Nanobody substitutions against a Chloroflexota phosphoribosyl transferase

The starting design was a 123-residue nanobody set against a phosphoribosyl transferase from Chloroflexota. All structures and outcomes here are a model's predictions, plausible but never verified by measurement.

Target: MEISSAKVLFNDRYDAGHQLAQRLTEYQGHSVIVLAIPNGGVPVGLGIARALDAELDLVIVRKIPLPLNPEAGFGAVADDGTVILNEELVKKAGLSQQQINDQVARVRDAIRQRSLLYRKERPLVLLRGKTVIVTDDGLASGFTMKAAVESVRRRHPGQVVIAVPVASAAAMEQITPIADSVVTIAVGSMARFAVVNFYRHWHDLRDAEVIQCLEEWRSRRFGPERSIEEPASQRRGRGLFRHSQS

Starting design: EVQLVESGGRLVRTGGSLRLSCAASGFTIRFYTMGWFRQAPGKEREVVAAIRGFNDKTTHASFVKGRFTISRDNAKNTVYLQMNSLKPEDTAVYYCAALLGLRFAPAKDFEYWGQGTQVTVSS

Numbering runs sequentially along each chain, not by an antibody scheme. In the binder's CDR1, Thr28 and Tyr32 hydrogen-bonded to target Glu2, Arg30 paired with target Glu173, and Phe31 lay against target Glu2, Ala169, Val187 and Ser189. Phe54 in CDR2 rested on a target helix. In CDR3, Leu100 covered target Met1 and residues 184 to 187, Leu102 met target Thr176 and Val182, and Arg103 and Glu111 formed salt bridges with target Glu26 and Arg23, respectively. Each design was compared with the incumbent, the best one so far.

With Phe27→Asn in CDR1, the binder was predicted to grip the target more loosely than the incumbent. The phenylalanine had only grazed target Glu2, and the variant gave no reliable pose, so the contacts did not explain the loss.

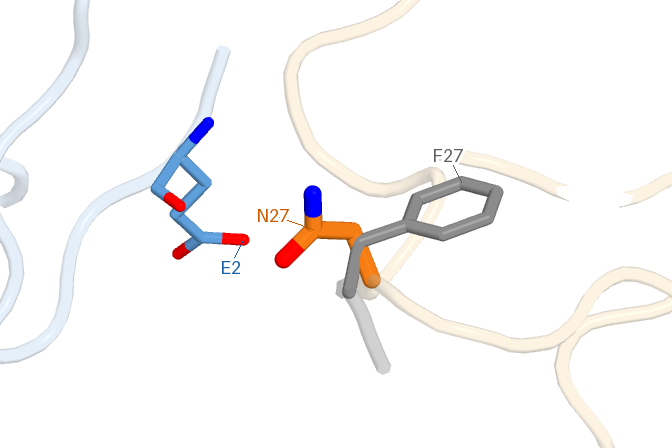
Phe27→Asn beside target Glu2, with the old side chain gray, the new one orange and the target blue. Throughout, dashed lines are the polar contacts of just the one model drawn; a bond that most other predictions lack is treated as absent in the text.

Taken alone, Phe27→Glu was expected to bind far less tightly than the incumbent. Again no dependable pose emerged. Repulsion between the new carboxylate and target Glu2 may explain why it fared worse than neutral asparagine.

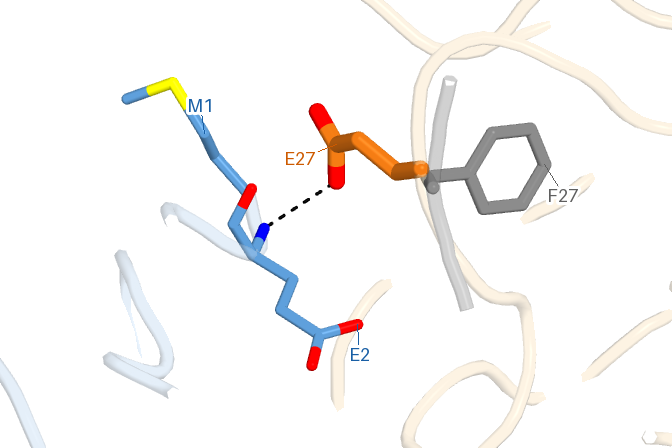
Phe27→Glu with target Met1 and Glu2.

Asp109→Phe in CDR3, set against the incumbent, was computed to bind far tighter. The aspartate had made no lasting contact, whereas the ring lay against Glu26 on a target helix. Binder Arg103 gained a hydrogen bond to the backbone of target Arg23, while binder Tyr32 lost its packing against target Glu2. Adding contact surface and removing a negative charge near Glu26 probably both helped. This design became the incumbent.

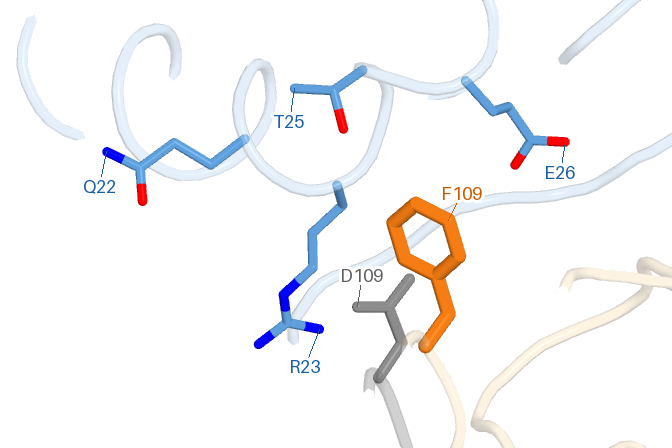
Asp109→Phe with target Gln22, Arg23, Thr25 and Glu26.

Once Phe54→His was made in CDR2, the modelled grip was looser than the incumbent's. Phenylalanine had spanned target Met172, Glu173 and Thr176; histidine reached only Thr176, adding a hydrogen bond there. Binder Phe31 also traded target Glu2 for Met172. The polar bond apparently did not repay the lost coverage of the helix.

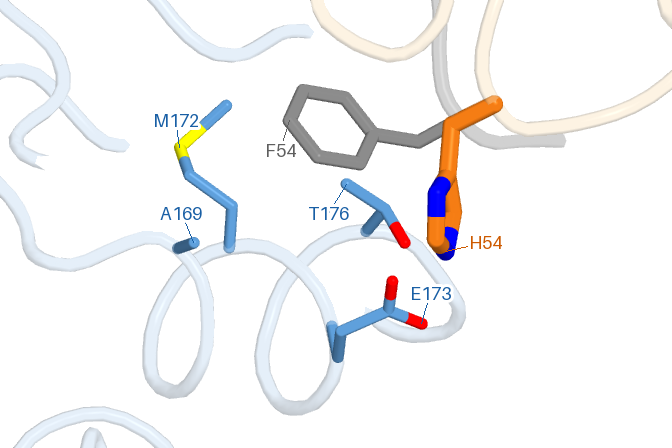
Phe54→His with target Ala169, Met172, Glu173 and Thr176.

On its own, Phe54→Thr was predicted to bind less tightly than the incumbent. Threonine likewise touched and hydrogen-bonded to target Thr176 alone, while binder Phe31 picked up target Met172. Both replacements suggested that this helix face suits a broad hydrophobic side chain.

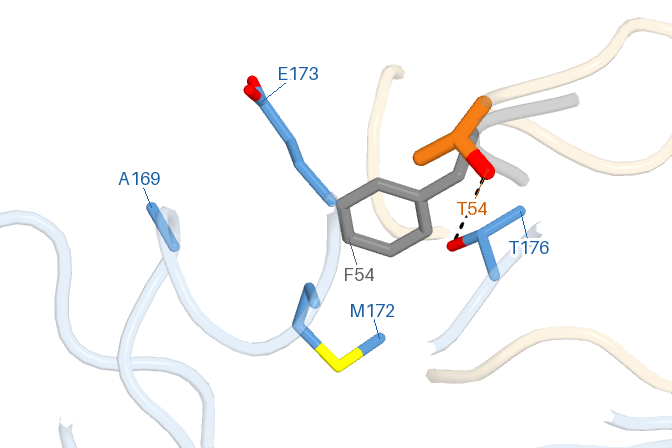
Phe54→Thr with target Ala169, Met172, Glu173 and Thr176.

For Tyr32→Val in CDR1 versus the incumbent, computed binding was far weaker. Tyrosine had hydrogen-bonded to the backbone of target Glu2. Valine has neither its reach nor its hydroxyl, a plausible cause, although the variant could not be placed with confidence.

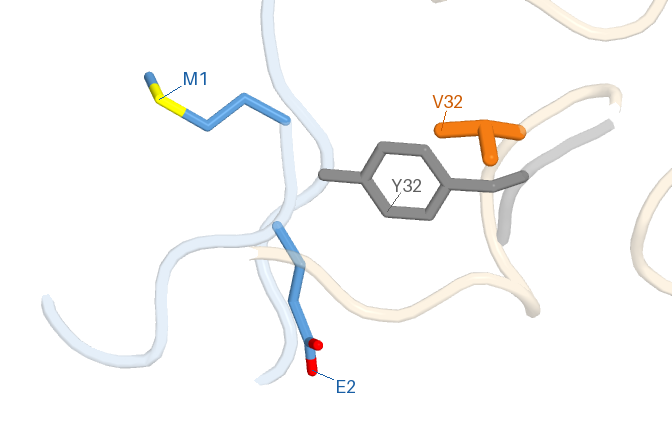
Tyr32→Val with target Met1 and Glu2.

After Thr28→Lys in CDR1, the binder was expected to hold more loosely than the incumbent. Its backbone hydrogen bond to target Glu2 survived, but the side-chain bond gave way to simple packing. No salt bridge formed despite the opposite charges, so a short, well-placed hydroxyl seemed the better partner.

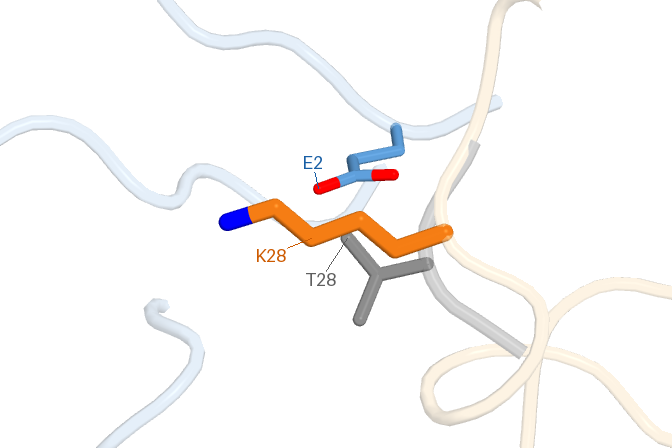
Thr28→Lys with target Glu2.

Taken alone, Tyr32→Phe was modelled as binding less tightly than the incumbent. Without the hydroxyl, the ring lost its bond to the backbone of target Glu2 and merely brushed that residue. New contact between binder Arg103 and target Ser181 did not compensate. Since valine had cost more, both ring and hydroxyl probably contributed.

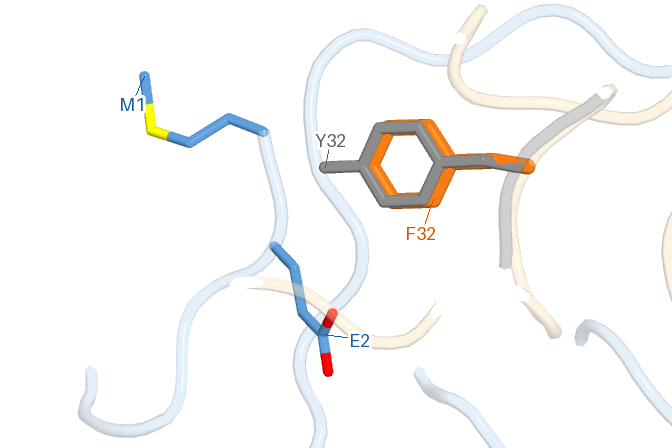
Tyr32→Phe with target Met1 and Glu2.

Arg103→Glu in CDR3, compared with the incumbent, gave far weaker predicted binding. Arginine had bridged to target Glu26, bonded to the backbone of target Arg23 and leaned on target Val183. The variant had no trustworthy pose, but reversing the charge likely turned attraction to Glu26 into repulsion.

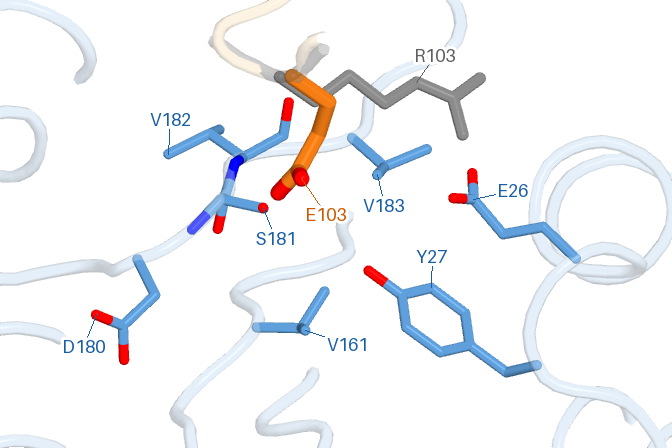
Arg103→Glu laid onto the earlier design's pose, with target residues including Glu26, Ser181 and Val183.

With Arg52→Lys in CDR2, the binder was predicted to grip more tightly than the incumbent. Both side chains hydrogen-bonded to the backbone of Asp180 in a target loop, so the contacts left the gain unexplained. Lys52 was carried forward alongside Phe109.

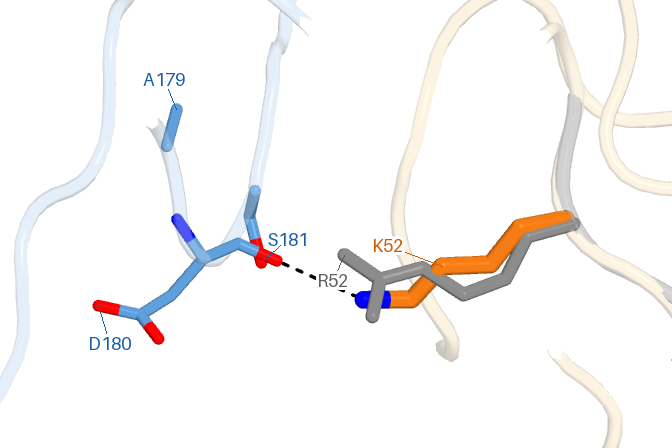
Arg52→Lys with target Ala179, Asp180 and Ser181.

By itself, Phe27→Thr was expected to bind about as tightly as the incumbent. A hydrogen bond to target Glu2 replaced the glancing contact, perhaps offsetting the loss of the ring. The position thus tolerated one polar residue, though asparagine and glutamate had fared poorly. Phe27 stayed.

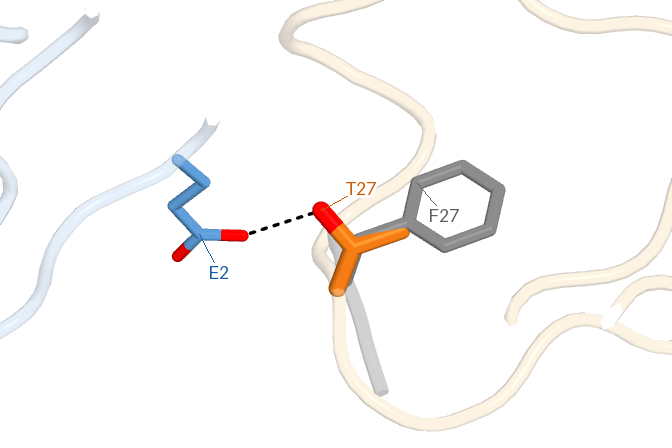
Phe27→Thr with target Glu2.

For Ala105→His in CDR3 against the incumbent, modelled binding was far weaker. Alanine had scarcely reached target Glu26, while histidine packed against it and formed a hydrogen bond. These added contacts did not account for the result; the larger side chain may have strained the loop.

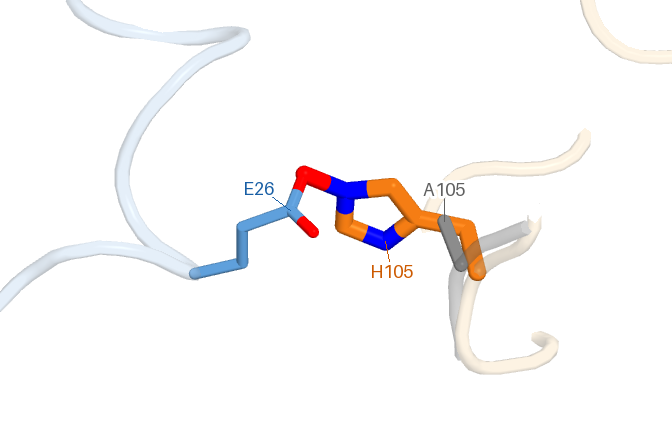
Ala105→His with target Glu26.

Once Leu102→Ala was made in CDR3, the computed grip was tighter than the incumbent's. Alanine kept the packing against target Thr176 and Val182 and the backbone-to-backbone hydrogen bond with Val182. Its contact with target Ser181 disappeared, as did the salt bridge from binder Glu111 to target Arg23. Possibly the smaller side chain let the backbone settle more easily against the target strand. Ala102 joined the incumbent.

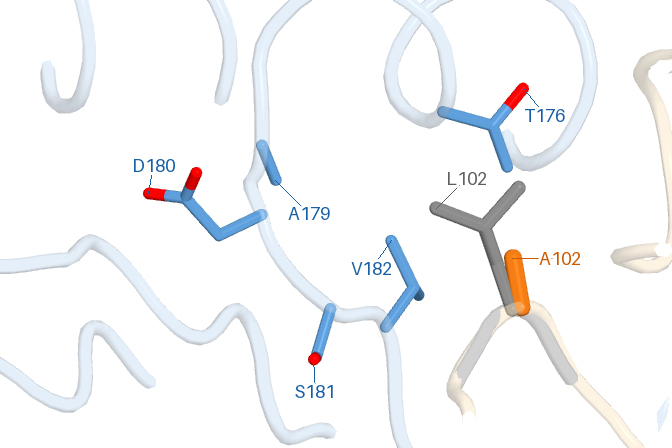
Leu102→Ala with target Thr176 and Ala179 through Val182.

Taken alone, Phe31→Lys in CDR1 was predicted to bind less tightly than the incumbent. Lysine still lay against target Glu2 and added a salt bridge to it, but gave up target Ala169, Val187 and Ser189. Covering that largely nonpolar patch appeared to be worth more than the charge pair.

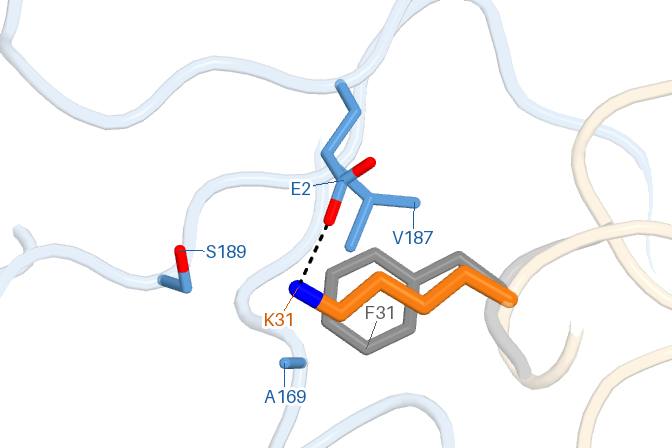
Phe31→Lys with target Glu2, Ala169, Val187 and Ser189.

Gly101→Ile in CDR3, set against the incumbent, was computed to bind far more weakly. Glycine had lightly touched target Met172 and Val182; isoleucine pressed against Val182 and Val183. Binder Glu111 regained its salt bridge to target Arg23, while binder Phe109 lost the contact it had by then made with that residue. These changes suggested that the branched side chain shifted a loop that depended on glycine's small size or flexibility.

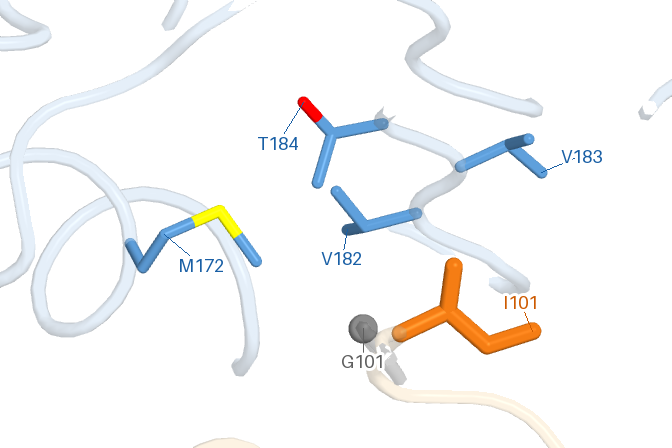
Gly101→Ile with target Met172, Val182, Val183 and Thr184.

The best design overall carried Arg52→Lys, Leu102→Ala and Asp109→Phe. It was predicted to bind far more tightly than the start, with a confidently modelled interface.

Final design: EVQLVESGGRLVRTGGSLRLSCAASGFTIRFYTMGWFRQAPGKEREVVAAIKGFNDKTTHASFVKGRFTISRDNAKNTVYLQMNSLKPEDTAVYYCAALLGARFAPAKFFEYWGQGTQVTVSS

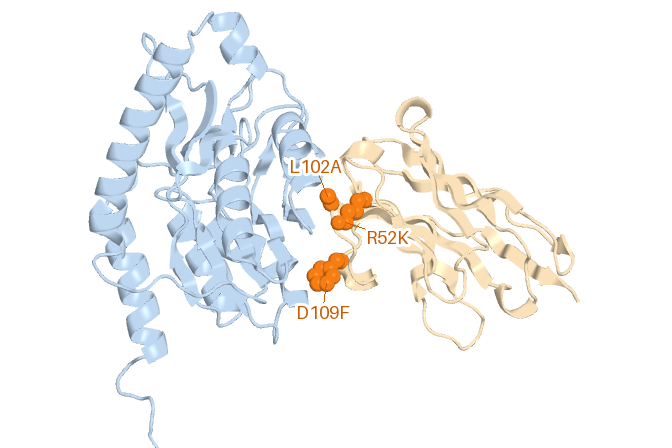
The final complex, with the target pale blue, the binder pale orange and the side chains that differ from the start as orange spheres.

Against this target, the predictions favored hydroxyl-bearing Thr28 and Tyr32 on the binder to hold target Glu2, and aromatic rings at binder positions 31 and 54 to cover the surface around target Ala169, Met172 and Val187. At the target's Arg23 and Glu26, they favored a positive Arg103 and a nonpolar Phe109. Along the target's stretch from Asp180 to Val187, they favored Lys52 and the small Gly101 and Ala102, with the latter's backbone bonded to the strand. Binder Leu100 supplied hydrophobic packing and Arg30 a salt bridge, though neither was varied.

The predictions disfavored acidic side chains near target Glu2 or Glu26, added bulk at binder positions 101 and 105, and trading broad aromatic packing for a lone hydrogen bond or salt bridge.